# Designing a minibinder for an Enterococcus effector binding domain

The target is a bacterial transcription activator effector binding domain-containing protein from Enterococcus.

Target sequence: METIRFIRLPKCKAITSGYAYNEEPFQKNGKLELFDSFWSKLDQSRVDNWYSRDYLMYGREQDAMIWYYAVPDDFDQDVSPWEVVELEGGLYACAAANAGSFKDEQQVYGEIKKYIADSERFILDERENHYDLCTVMTPSDAAEALGYSQIEIMVPVRIAEPDSLKK

Starting binder: MKRKHMIVEVEFDDGEKIRFESVFSEGKFDEHLFDIKEQVQELVEKLEEDNEDDELTVYYNVFDEDDEEYDEEDEMTLDEFLD

All structures and binding outcomes here come from computation, not experiment.

## The faces around target Phe122 and Trp50

I18M with L43G is predicted to weaken binding greatly. In the starting binder, Ile18 on strand 2 packs against target Phe122, and Leu43 on helix 1 against target Ile159. The variant has no reliable docked arrangement. Glycine removes a hydrophobic side chain and tends to destabilize helices, a plausible cause, though methionine may contribute.

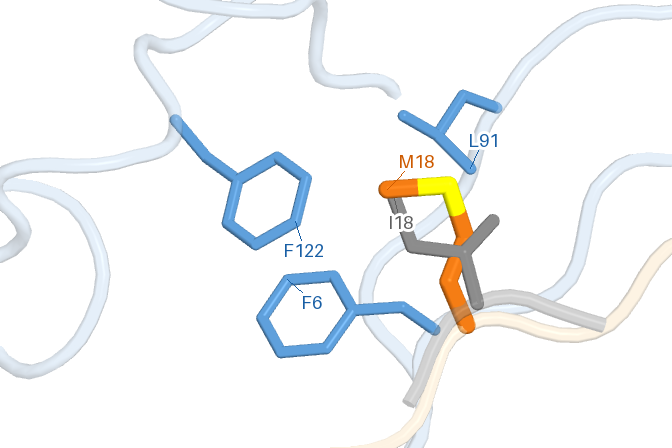
I18M beside target Phe6, Leu91 and Phe122, with the old side chain gray, the new one orange and target residues blue. Only one of the repeated predictions is pictured each time, with dashes for its possible hydrogen bonds; some don't hold up in repeat predictions, and the text doesn't count them.

In the modelled complex, H5L with D50A enhances affinity. On strand 1, leucine keeps His5's packing against target Trp50 but gives up its hydrogen bond, suggesting that nonpolar contact is enough here. Binder position 50 makes no lasting target contact either way, though alanine may steady its helix. Binder Glu65 also loses an unfavorable approach to target Asp48, while binder Lys28 loses its salt bridge to target Asp73. Neither mutation can be credited alone. This variant becomes the parent, the design on which subsequent variants are built.

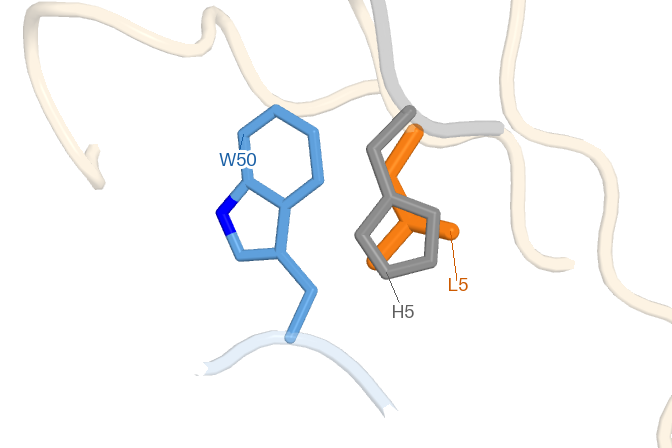
H5L next to target Trp50.

Versus the parent, the combination of D14S, I18S and V23E is expected to bind far worse. It replaces the binder's Asp14, which forms a salt bridge with target Arg121, and its Ile18 and Val23, which rest on target Phe122 and Tyr51. No dependable complex emerges, perhaps because a charge pair and nonpolar packing go together.

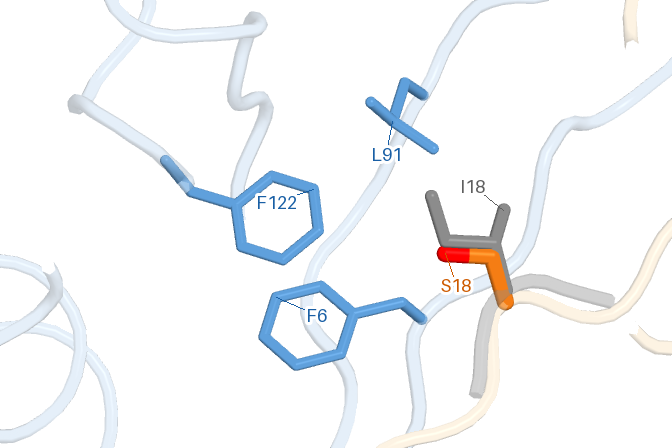
I18S overlaid on the parent's pose, with target Phe6, Leu91 and Phe122.

## Around target Arg121

All told, the D13N, E16K, K17R variant is predicted to bind much more weakly. In the parent, Asp13 has no steady partner and Lys17 only grazes target Phe6. Binder Glu16, however, packs on that Phe6, hydrogen-bonds to target Tyr115 and pairs with target Arg121. The variant cannot be placed confidently, and putting a positive lysine beside the arginine is the likeliest reason.

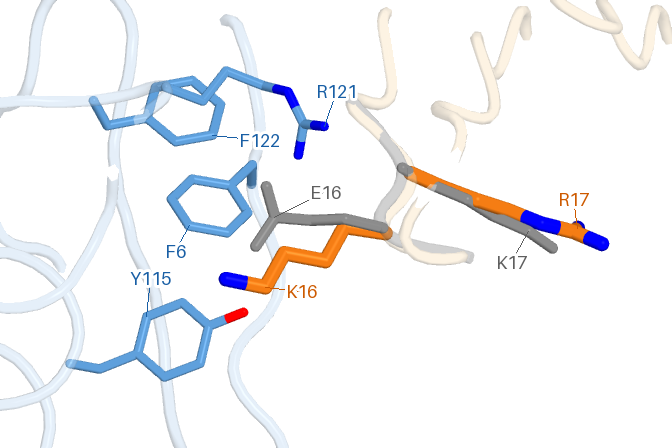
E16K and K17R overlaid on the parent's pose, with target Phe6, Tyr115, Arg121 and Phe122.

For F12R with E48D, computed binding is far weaker than the parent's. Binder Phe12 on strand 1 lies against target Arg121, while binder Glu48 only brushes target Pro162. An aromatic ring is a good partner for arginine, whereas another arginine may be repelled, which could explain why the variant finds no settled position.

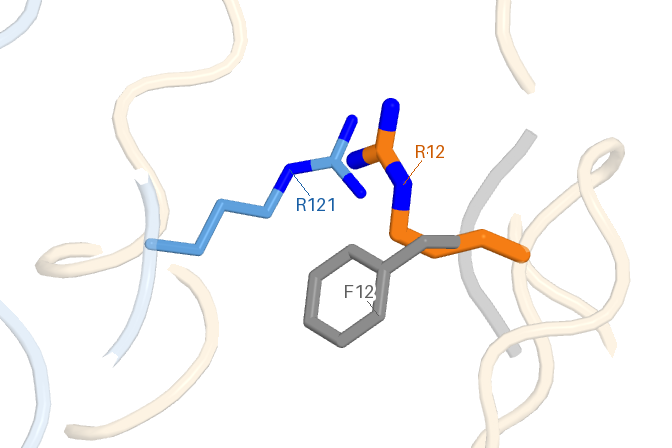
F12R next to target Arg121.

## Strand contacts with target Arg8, Trp50 and Tyr51

L5H with F20I is predicted to weaken binding sharply. The restored His5 packs on target Trp50 and Tyr51, but Ile20 only skims target Phe6, Arg8 and Leu91, where Phe20 lay against Arg8. The binder shifts: its Glu21 gains contacts, while its Arg3 leaves target Pro72 and its Glu16 leaves Phe6. Losing the ring probably matters, although the return to histidine may also cost something.

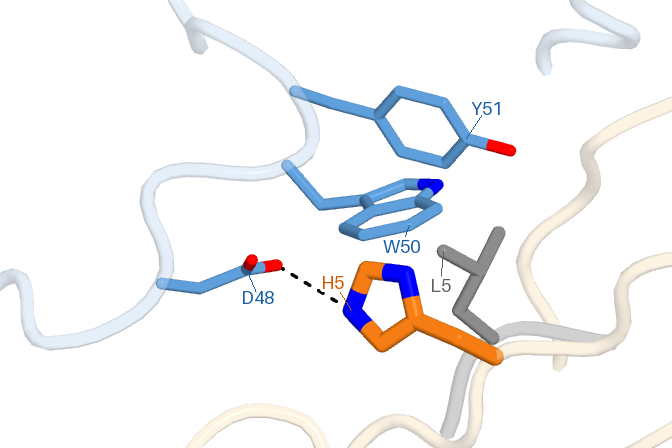
L5H with target Asp48, Trp50 and Tyr51, the old binder overlaid on the new pose.

D13E with V23G is roughly affinity-neutral in the model, so the parent stays. Binder position 13 still has no steady partner, and Gly23 keeps only a trace of valine's contact with target Tyr51. Binder Arg3 loses target Pro72, and binder Glu31 and Glu65 approach like charges on the target. Val23's packing appears dispensable.

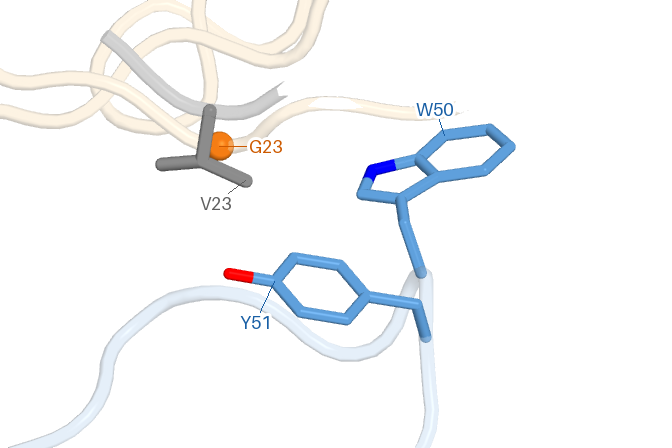
V23G near target Trp50 and Tyr51.

## Strand 2 and the helix facing target Ile159

Versus the parent, the E16K, Q39I, L43Y variant is expected to bind much worse. It reverses binder Glu16's charge again, replaces Gln39, which hardly reaches target Arg8, and puts a larger ring where Leu43 meets target Ile159. No credible binding mode results. Repulsion from target Arg121 and crowding at the helix are both possible.

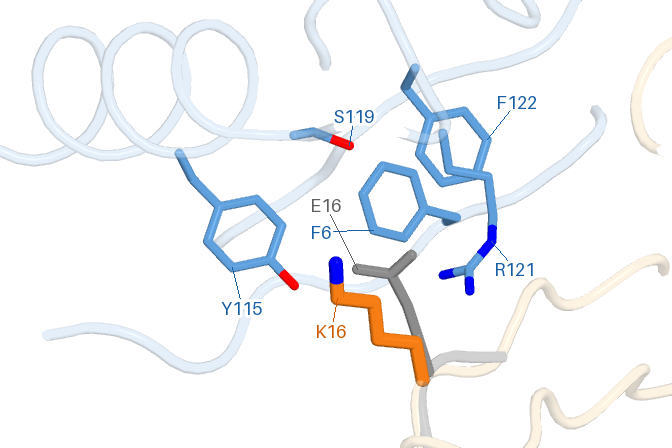
E16K overlaid on the parent's pose, with target Phe6, Tyr115, Ser119, Arg121 and Phe122.

Overall, I18Q with K46M is predicted to bind far more weakly, with no reliable complex. Binder Lys46 packs on target Ile159, a job methionine should be able to do. Suspicion therefore falls on Gln18, which offers a polar amide where isoleucine met target Phe122.

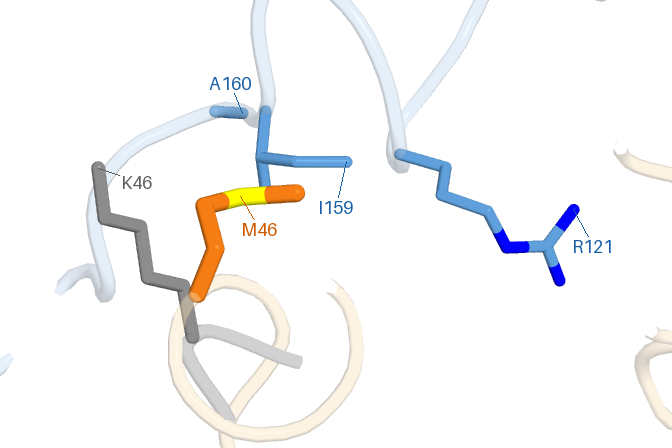
K46M overlaid on the parent's pose, with target Arg121, Ile159 and Ala160.

With K4R, E16S and E49D, modelled binding falls far below the parent's, and the placement is uncertain. Binder Lys4 has no steady contact, but binder Glu16 and Glu49 both form salt bridges with target Arg121. Serine removes one charge and aspartate shortens the other's reach, so trouble at this site may not require a charge reversal.

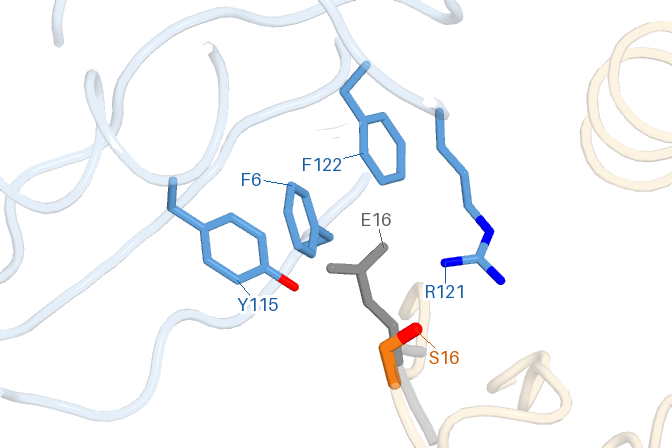
E16S with target Phe6, Tyr115, Arg121 and Phe122.

Together, K4Y, E16F and I18E are predicted to weaken binding severely, leaving no trustworthy pose. Binder position 4 has little to lose at the interface. Phenylalanine, though, cannot reproduce Glu16's bonds to target Tyr115 and Arg121, and Glu18 would bring a charge against target Phe122. Both strand positions seem mismatched to their surroundings.

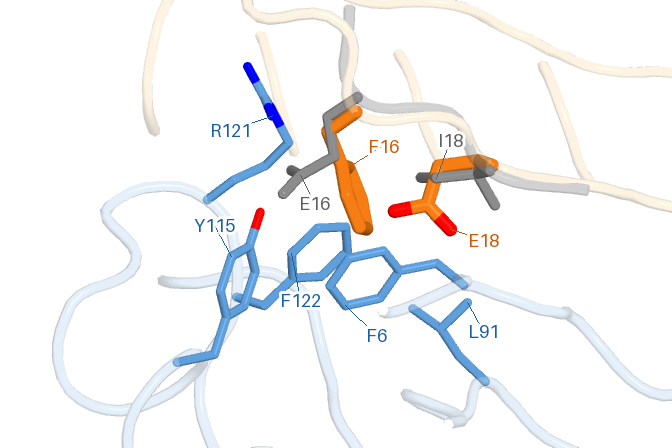
E16F and I18E overlaid on the parent's pose, with target Phe6, Leu91, Tyr115, Arg121 and Phe122.

R19K with K46D makes little difference to computed affinity and is not carried forward. Binder Lys19 keeps arginine's backbone hydrogen bonds to target Phe6 and Arg8 and its packing on target Ile7, without the close approach to target Arg5. Binder Asp46 still touches target Ile159. Binder Ile18 adds target Leu91, and binder Glu42 pairs with Arg8, with no clear net benefit. Backbone pairing needs no particular side chain, which may explain the tolerance at position 19.

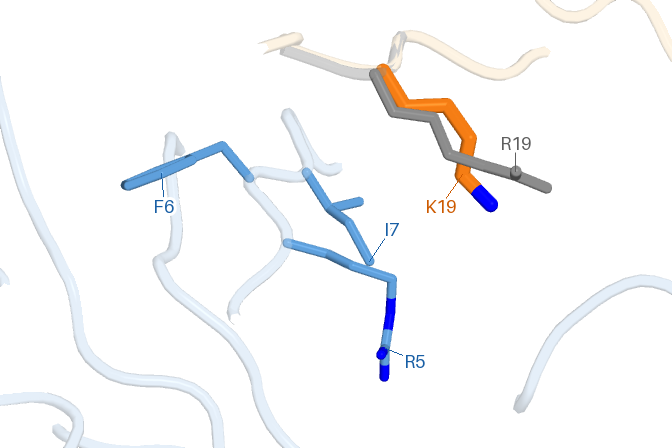
R19K with target Arg5, Phe6 and Ile7.

Against the parent, the F12Q, K46V, E65L variant is expected to bind far worse. Binder Gln12 still packs on target Arg121 and adds a hydrogen bond, and Val46 stays on target Ile159. Binder Leu65 grazes target Trp50, where glutamate rested on target Val47. The pose moves, however, and binder Arg3, Leu5 and Glu16 lose their packing on target Pro72, Trp50 and Phe6, respectively. The new hydrogen bond apparently cannot compensate.

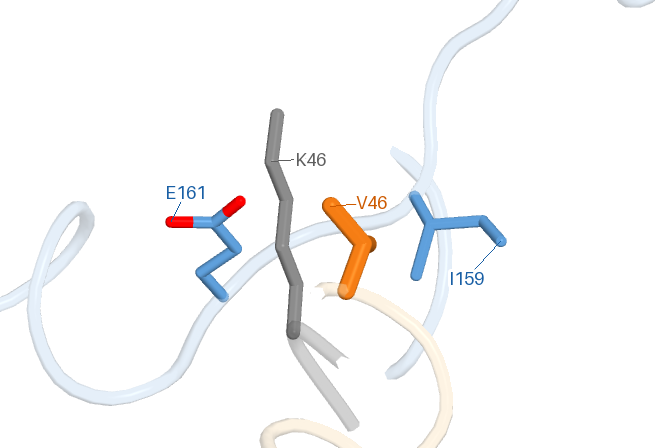
K46V with target Ile159 and Glu161.

Taken together, R19K, L43Y and L47A give much weaker predicted binding and no dependable complex. Lys19 was tolerated earlier, which points toward the binder's helix. There, tyrosine enlarges Leu43's contact with target Ile159, and alanine removes most of the side chain that Leu47 lays against target Arg121 and Ile159.

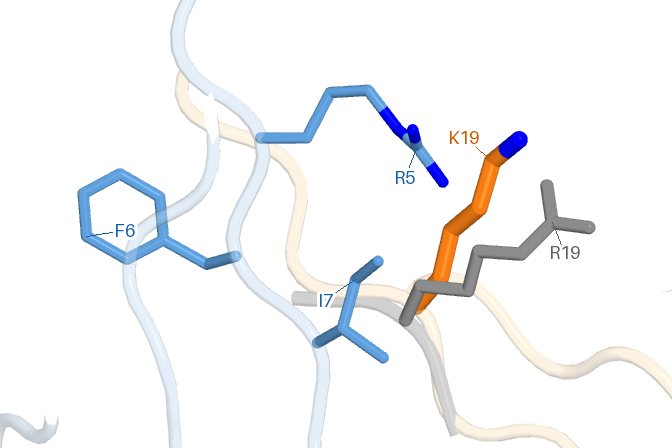
R19K overlaid on the parent's pose, with target Arg5, Phe6 and Ile7.

## Across the interface, from target Arg121 to Tyr51

For E21K with L47F, computed binding is far weaker than the parent's. Binder Lys21 packs on target Ile7, whereas glutamate only skimmed target Arg8, Pro10 and Tyr51. Binder Phe47 keeps leucine's partners and adds target Glu120 and Ala160. Binder Ile18 also reaches target Phe6, and binder Lys46 pairs with target Glu161. These added contacts do not explain the loss.

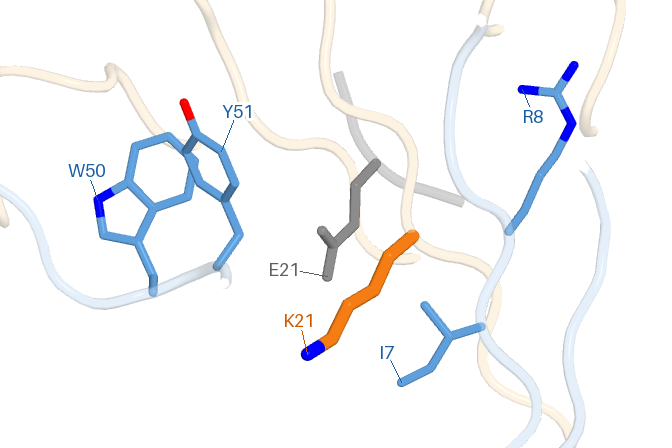
E21K with target Ile7, Arg8, Trp50 and Tyr51.

L5S, F12I and L47A together are predicted to weaken binding heavily. All shrink nonpolar binder side chains: Leu5 on target Trp50, Phe12 on target Arg121, and Leu47 on Arg121 and target Ile159. The variant has no well-defined placement, plausibly because packing thins at both ends of the interface.

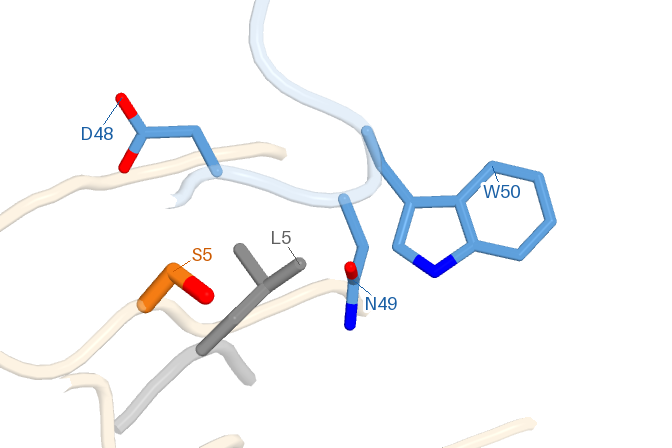
L5S with target Asp48, Asn49 and Trp50.

The F12Y, I18Y, F20I variant greatly reduces modelled affinity and cannot be docked confidently. It adds a hydroxyl to the binder ring on target Arg121, puts a bulkier residue against target Phe122, and removes the ring on target Arg8. Hydrophobicity alone may not suffice at these positions, with shape mattering too.

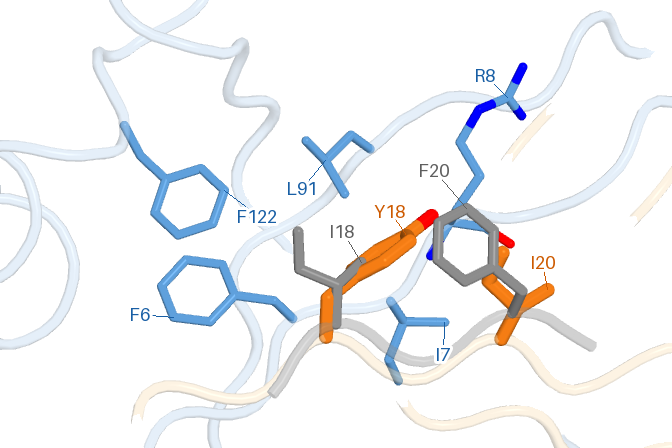
I18Y and F20I overlaid on the parent's pose, with target Phe6, Ile7, Arg8, Leu91 and Phe122.

Versus the parent, the E21I, V23G, E65Q variant is predicted to bind better, and it is carried forward. Binder Ile21 turns glutamate's glancing contacts into packing on target Ile7, Trp50 and Tyr51, while Gly23 leaves Tyr51. Binder Gln65 trades packing on target Val47 for a hydrogen bond to target Asp48, a better partner for an amide than for another acid. Elsewhere, binder Leu5, Arg19 and Glu49 gain target Asp48, Trp50 and Pro162, respectively, and binder Leu47 loses target Ile159. Since V23G appeared in a neutral variant, Ile21 and Gln65 are the likelier contributors, though neither is tested alone.

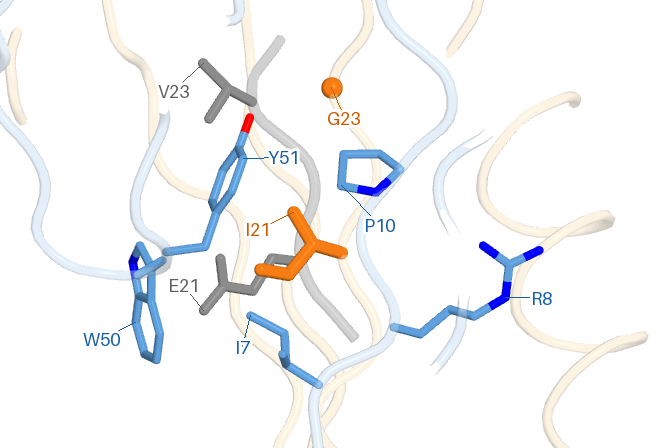
E21I and V23G with target Ile7, Arg8, Pro10, Trp50 and Tyr51.

## What the target wants from a binder

The best design carries H5L, E21I, V23G, D50A and E65Q. It has a confidently modelled interface and is predicted to bind far better than the start.

Final binder: MKRKLMIVEVEFDDGEKIRFISGFSEGKFDEHLFDIKEQVQELVEKLEEANEDDELTVYYNVFDQDDEEYDEEDEMTLDEFLD

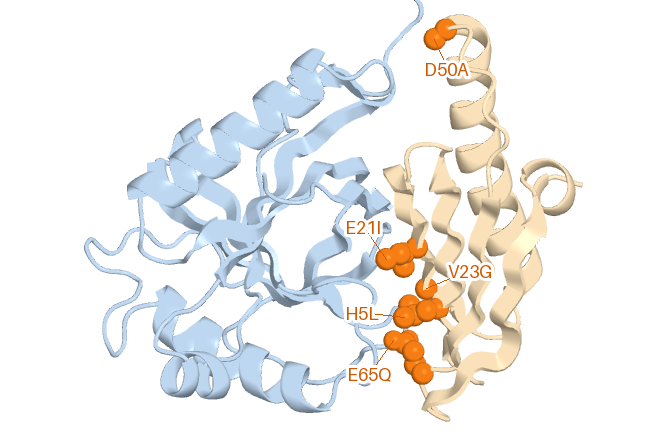
The final complex, with the target pale blue, the binder pale orange and side chains that differ from the start as orange spheres.

The predictions favor a binder strand that pairs through the backbone of residue 19 with target Phe6 and Arg8, flanked by Ile18 on target Phe122 and Phe20 on Arg8. Around target Arg121, they favor the binder's aromatic Phe12 and acidic Asp14 and Glu16, with Glu16 also bonding to target Tyr115. Target Ile159 suits a leucine at binder position 43, and Leu47 is worth keeping nearby. The target's Trp50 and Tyr51 region suits nonpolar side chains such as binder Leu5 and Ile21, with a neutral hydrogen-bond donor at binder position 65 facing target Asp48.

Binder positions 13, 23 and 46 look more permissive. The predictions argue against positive charge beside target Arg121, polar residues against target Phe122, and large size changes at binder positions 43 and 47. Because every variant combines mutations, these preferences remain inferences.